Shaping a minibinder against a cupin domain

The target is a cupin type-2 domain-containing protein from an unclassified Nitrospirota bacterium, and the sequence used may be a single domain of it. The binding site spans strands and loops, mixing aromatic rings, prolines and charged side chains.

Target sequence: MYRRLFNIKEILEKMPSQANRIVLFADEYTMASLWRLGPGEEIYPHQHPGSDDVWVVLKGEGEYWMEKDTSPCKLSEGMVALAPARHAHGVRNTGKESLVFVSMTAPQPADIEPVDGLANKAPKKK

Starting binder, 84 residues: HPGETPAERKVRAQKLKLQIYGLEGKIAYLNYKLQNYMSEELREQVEELILKAEEAVADEFAEVVEMLKAMKQRLADHLAEVEQ

In silico complex, binder last:
């Protein structure tokens, strides 16, 4: 029997505050995960050779990293980020609270490959 | 690793975490498929992941490898029962 409803608030109460990921579900086409990063924590830049990765930000803020030739962008509550297949993406929590987002990858199965040399640097003031 | 700077160590640790996240995702996908059917093809996929995880030669993968081996054993037991 497939579980089809997931209460994020309840799941977050049980997640560690350090960087971690819980898989909500996976089926033949889609995997959804809940991510939590503490302040200053990062997900190293990576790409999925055959899958899109869509992030929906539920709480907090961060710096979202894309391809080498792009500037990092602010990522915050209410935003949706799309990383199409083979496009690099990563993030640093630049806020004082948890950065929480849902990631959906499709199609399955998804592979992960690190990408070096992006603009993943320490945040700076103007 | 000898001669590694703190920054290089951080990058290596983050890349290892990416590999672990990837394997955990594949385990979740395989668990979904095993709820619906078991086959020799799925057994082969689990074996391939075990080989890839063991090539990494990293203690951080040990728990994931044990999960995969348990899954492999469940597949083997099921397939043997069907053949009787």
């Amino acid at each position: 029997m497939y579980r089809r409803l997931f209460n994020i608030k309840e799941i977050l109460e049980k997640m560690p505050s350090q960087a971690n990921r819980i898989v909500l579900f996976a089926d033949e086409y889609t995997m959804a995960s809940l991510w939590r990063l503490g302040p200053g924590e990062e997900i190293y830049p990576h790409q999925h050779p055959g899958s899109d990765d869509v992030w929906v930000v539920l709480k907090g803020e961060g710096e979202y990293w894309m391809e080498k030739d792009t500037s990092p962008c602010k990522l915050s509550e209410g935003m949706v980020a799309l990383a199409p297949a083979r496009h690099a993406h990563g993030v640093r929590n630049t806020g004082k609270e948890s950065l929480v987002f849902v990631s959906m990858t499709a199609p399955q199965p998804a592979d992960i490959e690190p990408v070096d040399g992006l603009a993943n640097k320490a945040p700076k003031k103007k | 690793h000898p001669g590694e700077t703190p920054a290089e160590r951080k990058v290596r640790a983050q890349k290892l975490k990416l590999q672990i996240y990837g394997l955990e995702g594949k385990i979740a996908y395989l668990n979904y498929k095993l709820q619906n059917y078991m086959s020799e093809e799925l057994r082969e996929q689990v074996e391939e992941l075990i080989l890839k995880a063991e090539e990494a030669v990293a203690d951080e993968f040990a728990e994931v490898v044990e999960m995969l081996k348990a899954m492999k054993q469940r597949l083997a037991d099921h397939l043997a029962e069907v053949e009787q």

The binder meets the site mainly through its first helix. Each step alters the incumbent, the best design so far, and changes always name binder residues. All structures and shifts in binding described here are computed, and none has been measured.

Step 1 makes R9->E/V11->K/S39->D, which the model says likely has no effect on binding. Binder positions 9 and 39 have no lasting contact before or after. K11 rests against target Y44, as valine does, and adds a salt bridge to target D116 without evident benefit. The starting design remains the incumbent.

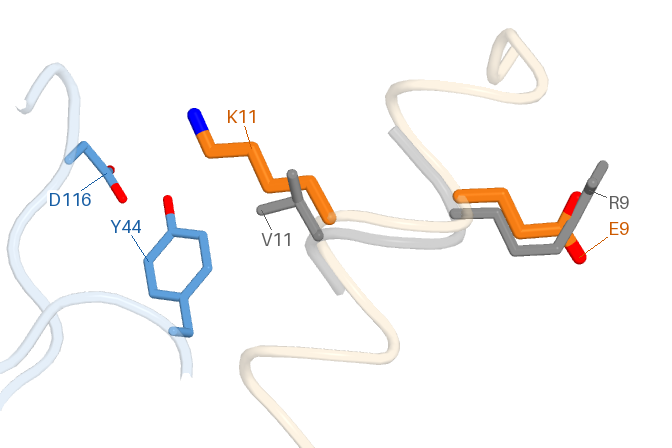
V11->K and R9->E are shown with target Y44 and D116, with old side chains gray, new ones orange and target residues blue. Throughout, dashed lines are the polar contacts of just the one model drawn; some don't hold up in repeat predictions, and the text doesn't count them.

Step 2, K15->M/L18->I, is predicted to be affinity-neutral. Methionine gives up the salt bridge to target D116 but lies against it and still covers target Y44 and P114. Isoleucine keeps leucine's target partners, Y44, H46, I112 and P114. Preserving this nonpolar coverage may matter more than preserving the charge. Neither change is kept.

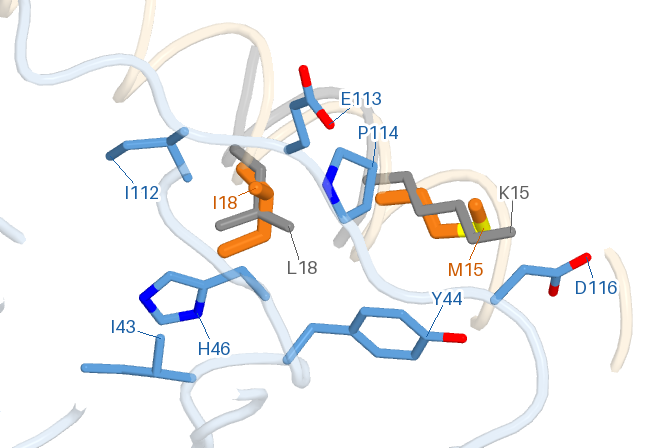
K15->M/L18->I is shown with target Y44, H46, I112, P114 and D116.

Step 3 brings Y21->S/K26->R, and the computed consequence for complex formation is a loss. Serine retains the backbone hydrogen bond to target R21 but cannot replace the ring's packing against target R21 and W35. Arginine preserves the salt bridge to target D111 and also reaches target P109. The missing ring is the likelier cause, though it is not tested alone. The pair is dropped.

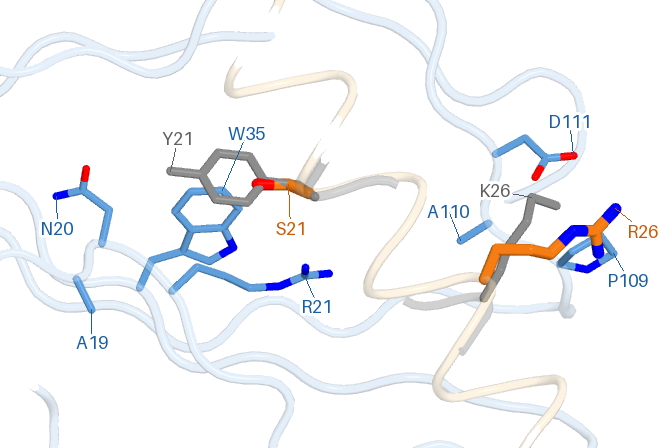
Y21->S/K26->R is shown with target R21, W35, P109 and D111.

After step 4, G25->I/K26->M, the binder is expected to hold the target more loosely than the incumbent does. Isoleucine presses on target M31, A110 and I112, where glycine only grazes the surface. Methionine trades the salt bridge to target D111 for contact with target P109, and binder Y21 loses its backbone hydrogen bond. Added bulk may shift the helix, the lost charge may matter, or both. The incumbent stands.

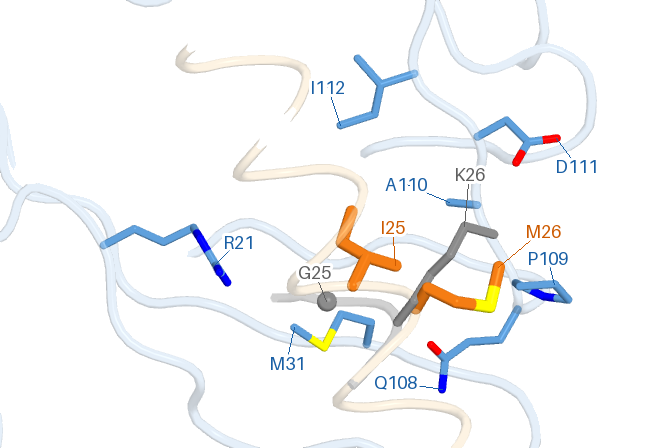
G25->I/K26->M is shown with target M31, P109, A110, D111 and I112.

With step 5, L18->Y/A28->L, modelled binding deteriorates. Tyrosine gains a hydrogen bond to the backbone of target Y44 but leaves target I112, while L28 meets target V23 just as alanine does. Binder K15 comes away from target Y44 and P114, and binder Y32 from target A26. The larger side chains seem to disturb their neighbours' fit, and both are discarded.

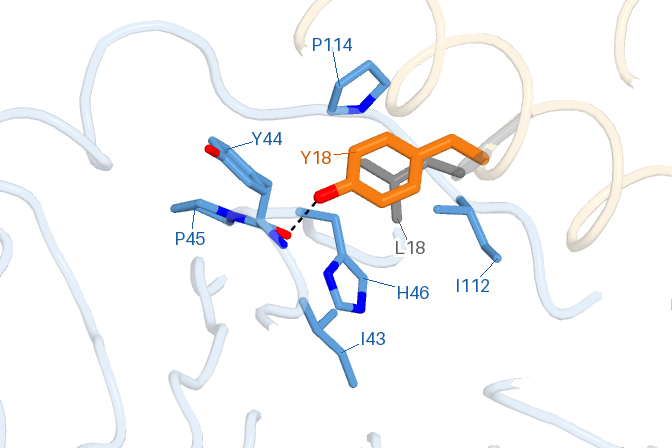
L18->Y is shown with target Y44, H46, I112 and P114.

In silico, step 6, K10->I/K15->F/G22->Y, should lower affinity sharply. The binder cannot be placed reliably, so its new contacts are unknown. In the incumbent, the lysines pair with target E42 and D116, and G22 sits just off target R21 and I112. Removing those charges while putting a ring in a possibly tight space could explain the result. Nothing is carried forward.

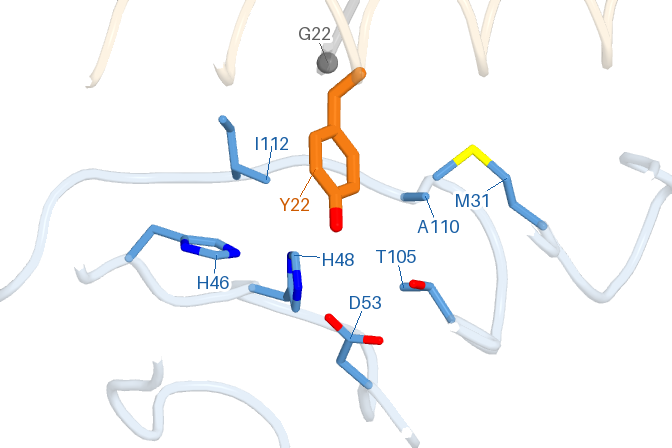
G22->Y is shown with target M31, H46, A110 and I112.

Step 7, A7->E/Q14->G, likely leaves binding unchanged, according to the model. Binder position 7 stays clear of the target. Glycine forfeits glutamine's hydrogen bond to target E42 and most of its contact with target Y44, suggesting that these add little. The incumbent is retained.

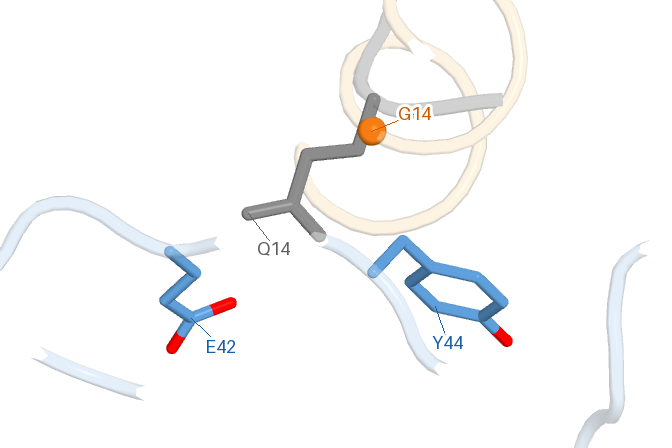
Q14->G is shown with target E42 and Y44.

Step 8, K10->H/K15->I/K26->M, is predicted to be strongly affinity-reducing. No trustworthy arrangement of the complex emerges. The replaced lysines form salt bridges with target E42, D116 and D111, respectively. Step 2 tolerates losing the bridge at position 15, so the problem may be the other positions or the combined loss of positive charge. The variant is set aside.

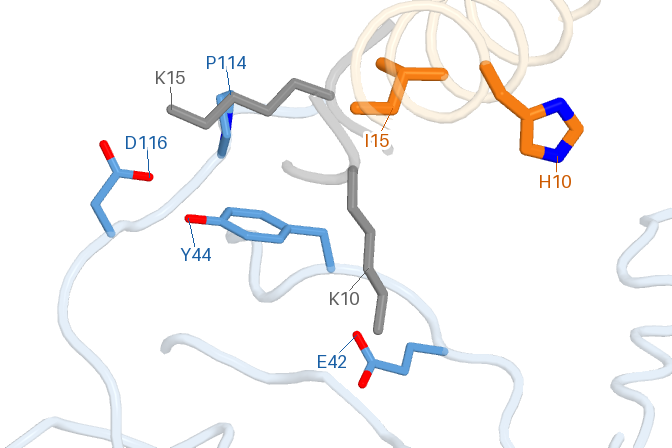
K10->H and K15->I are laid onto the incumbent's pose beside target E42, Y44, P114 and D116.

Step 9, K17->I/N36->Y, makes no appreciable difference to computed complex formation. Binder K17 only brushes target A19, and isoleucine finds no stable partner. Tyrosine both hydrogen-bonds to and leans on target Y2, as asparagine does, so its larger ring apparently adds little. Neither change is adopted.

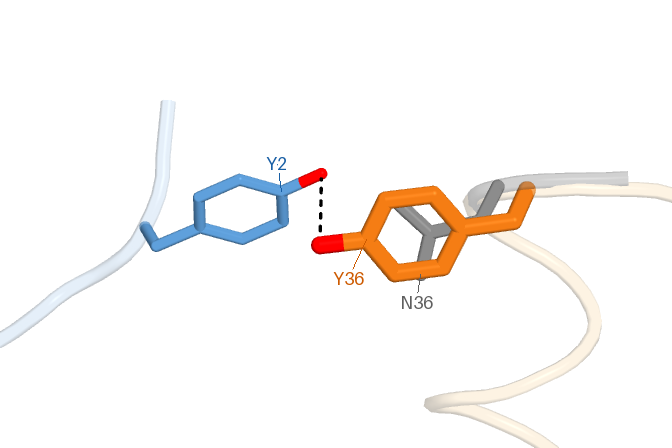
N36->Y is shown with target Y2.

After step 10, Q14->L/Y32->H, the binder is expected to hold on about as tightly as the incumbent. Leucine replaces the hydrogen bond to target E42 with simple packing and stays against target Y44. Histidine keeps contact with target Y2, A26 and D27 and hydrogen-bonds to the backbone of target E28. A smaller polar ring appears adequate here, but the incumbent stays.

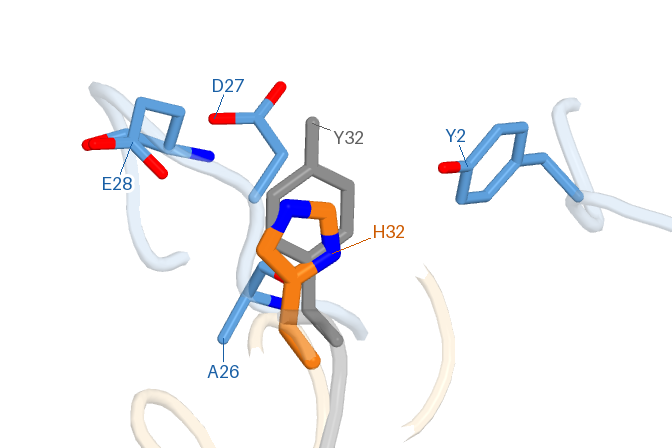
Y32->H is shown with target Y2, A26, D27 and E28.

With step 11, L18->D/Y21->F, modelled binding deteriorates severely, and the binder's placement is too uncertain to read contacts from. Aspartate would put a charge where leucine nestles among target Y44, H46, I112 and P114, and stripping water from a carboxylate is costly. Phenylalanine preserves the ring at position 21, so suspicion falls mainly on aspartate, without proof. Both are dropped.

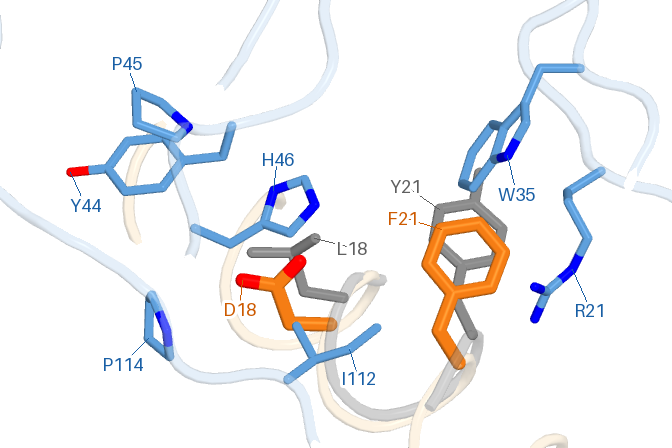
L18->D/Y21->F is laid onto the incumbent's pose beside target R21, W35, Y44, H46, I112 and P114.

In silico, step 12, Q14->G/A76->E, should not alter affinity. Glycine again gives up the hydrogen bond to target E42, and position 76, in the binder's third helix, has no steady partner on the target. Binder N36 also loses its hydrogen bond to target Y2, at no apparent cost. The incumbent is unchanged.

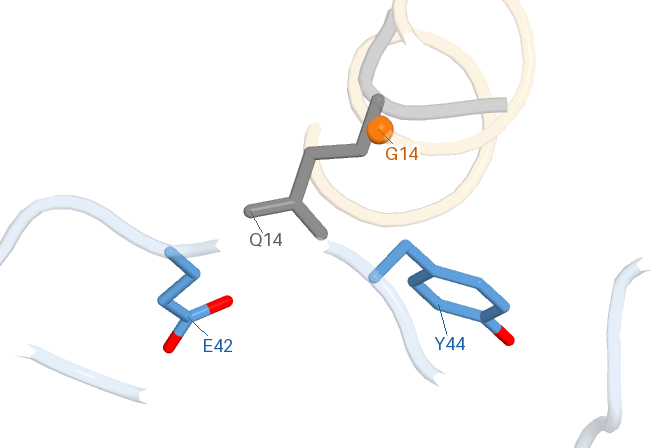
Q14->G appears beside target E42 and Y44.

Step 13, K15->N/L18->V, likely diminishes binding, from what the model says. Asparagine touches only target P114, losing target Y44 and the salt bridge to target D116, and valine falls short of target I112. The longer replacements of step 2 are tolerated at these same positions, which suggests that this patch needs nonpolar reach. The pair is discarded.

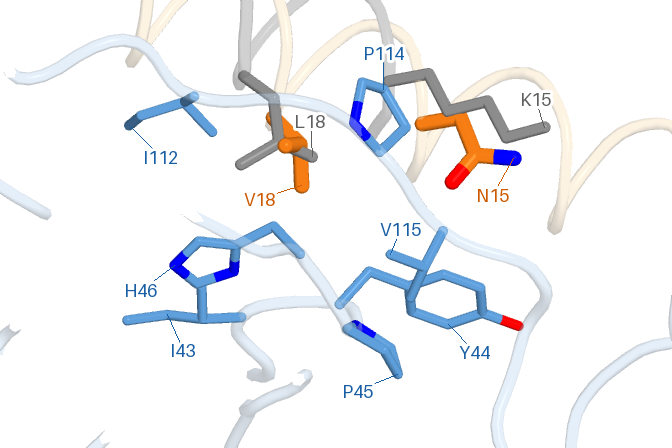
K15->N/L18->V is shown with target Y44, H46, I112 and P114.

Step 14, Q14->G/V57->T/M67->E, is predicted to be strongly affinity-enhancing. Glycine hardly reaches target Y44, and neither loop position 57 nor third-helix position 67 holds a target contact before or after. Elsewhere, binder K26 gains a hydrogen bond to the backbone of target A110, and binder K33 a salt bridge to target E28. Against this, binder K10 approaches the like-charged target R92, and binder N36 loses its hydrogen bond to target Y2.

These contacts do not readily explain so large a gain. Since Q14->G brings no benefit in steps 7 and 12, the more polar residues at 57 and 67 may act indirectly, but neither is isolated. All three changes enter the new incumbent.

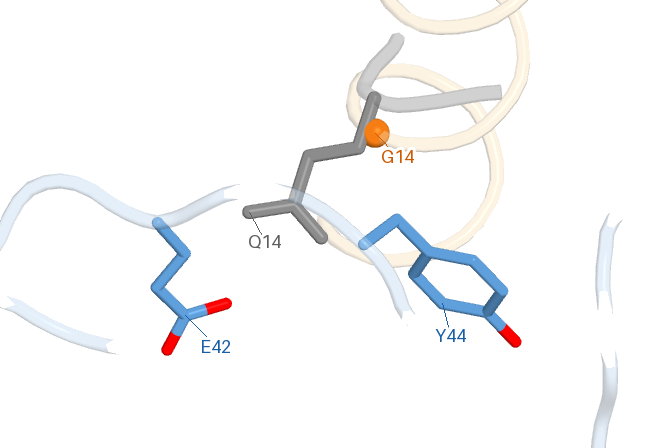
Q14->G is drawn with target E42 and Y44.

Step 15 adds A13->L/E24->T, and the computed result for complex formation is a gain. Binder position 13 remains without a steady contact. Threonine exchanges glutamate's salt bridge to target R21 for a hydrogen bond. Binder E54 moves from target A19 and N20 to target I22, while binder L51 leaves target P16. A compact polar group may fit better beside the arginine, though the contacts do not settle which change helps. Both are carried forward.

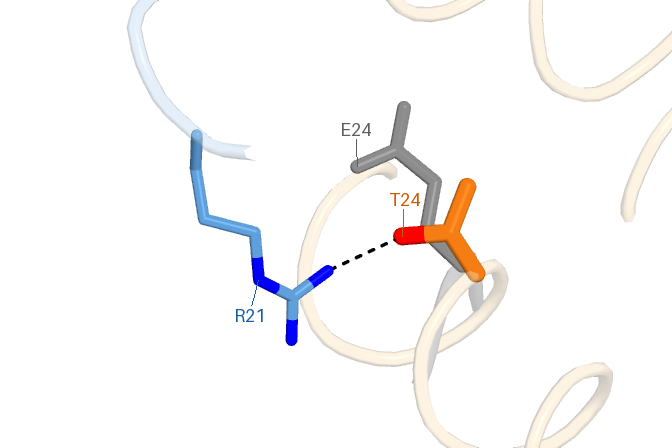
E24->T is shown with target R21.

After step 16, V11->I/N31->V, the binder is expected to grip the target about as firmly as the incumbent does. Isoleucine lies on target Y44, as valine and lysine do at this position, and binder position 31 stays out of steady contact. Neither change is kept.

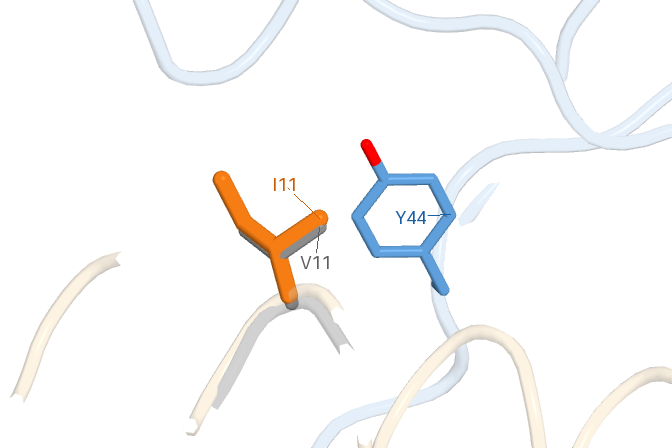
V11->I is shown with target Y44.

The best design is therefore that of step 15, which carries A13->L/Q14->G/E24->T/V57->T/M67->E. It is predicted to bind far better than the starting design, with a confidently modelled interface.

Final binder: HPGETPAERKVRLGKLKLQIYGLTGKIAYLNYKLQNYMSEELREQVEELILKAEEATADEFAEVVEELKAMKQRLADHLAEVEQ

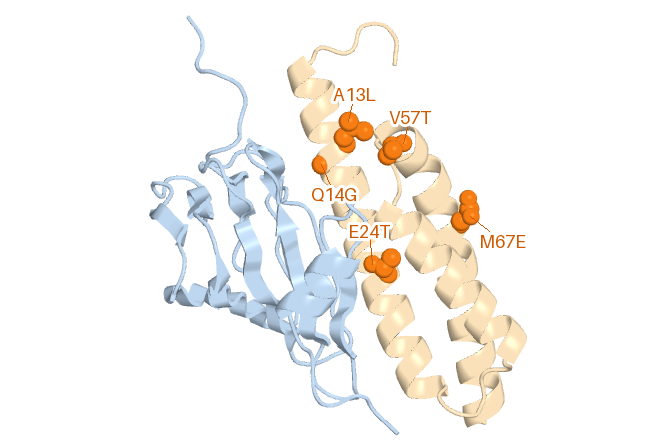
The final complex shows the target in pale blue and the binder in pale orange, with side chains that differ from the start as orange spheres.

For this target, the predictions favor a helix with a medium-sized aliphatic residue, leucine or isoleucine, at binder position 18, facing target Y44, H46, I112 and P114. They favor a long side chain such as lysine or methionine at 15, and tyrosine at 21 against target R21 and W35. Binder lysines 10, 15, 26 and 33 complement target E42, D116, D111 and E28. Tyrosine or histidine serves at binder position 32, while 11, 14 and 36 tolerate the replacements tried. Threonine at 24 is favored together with leucine at 13, as are polar residues at 57 and 67 together with glycine at 14.

The predictions disfavor designs that remove several interface lysines, shorten 15 and 18 together, put aspartate or tyrosine at 18, lose the ring at 21, or add bulk at the small binder residues G22, G25 and A28. Each of these cautions is inferred from changes made in combination.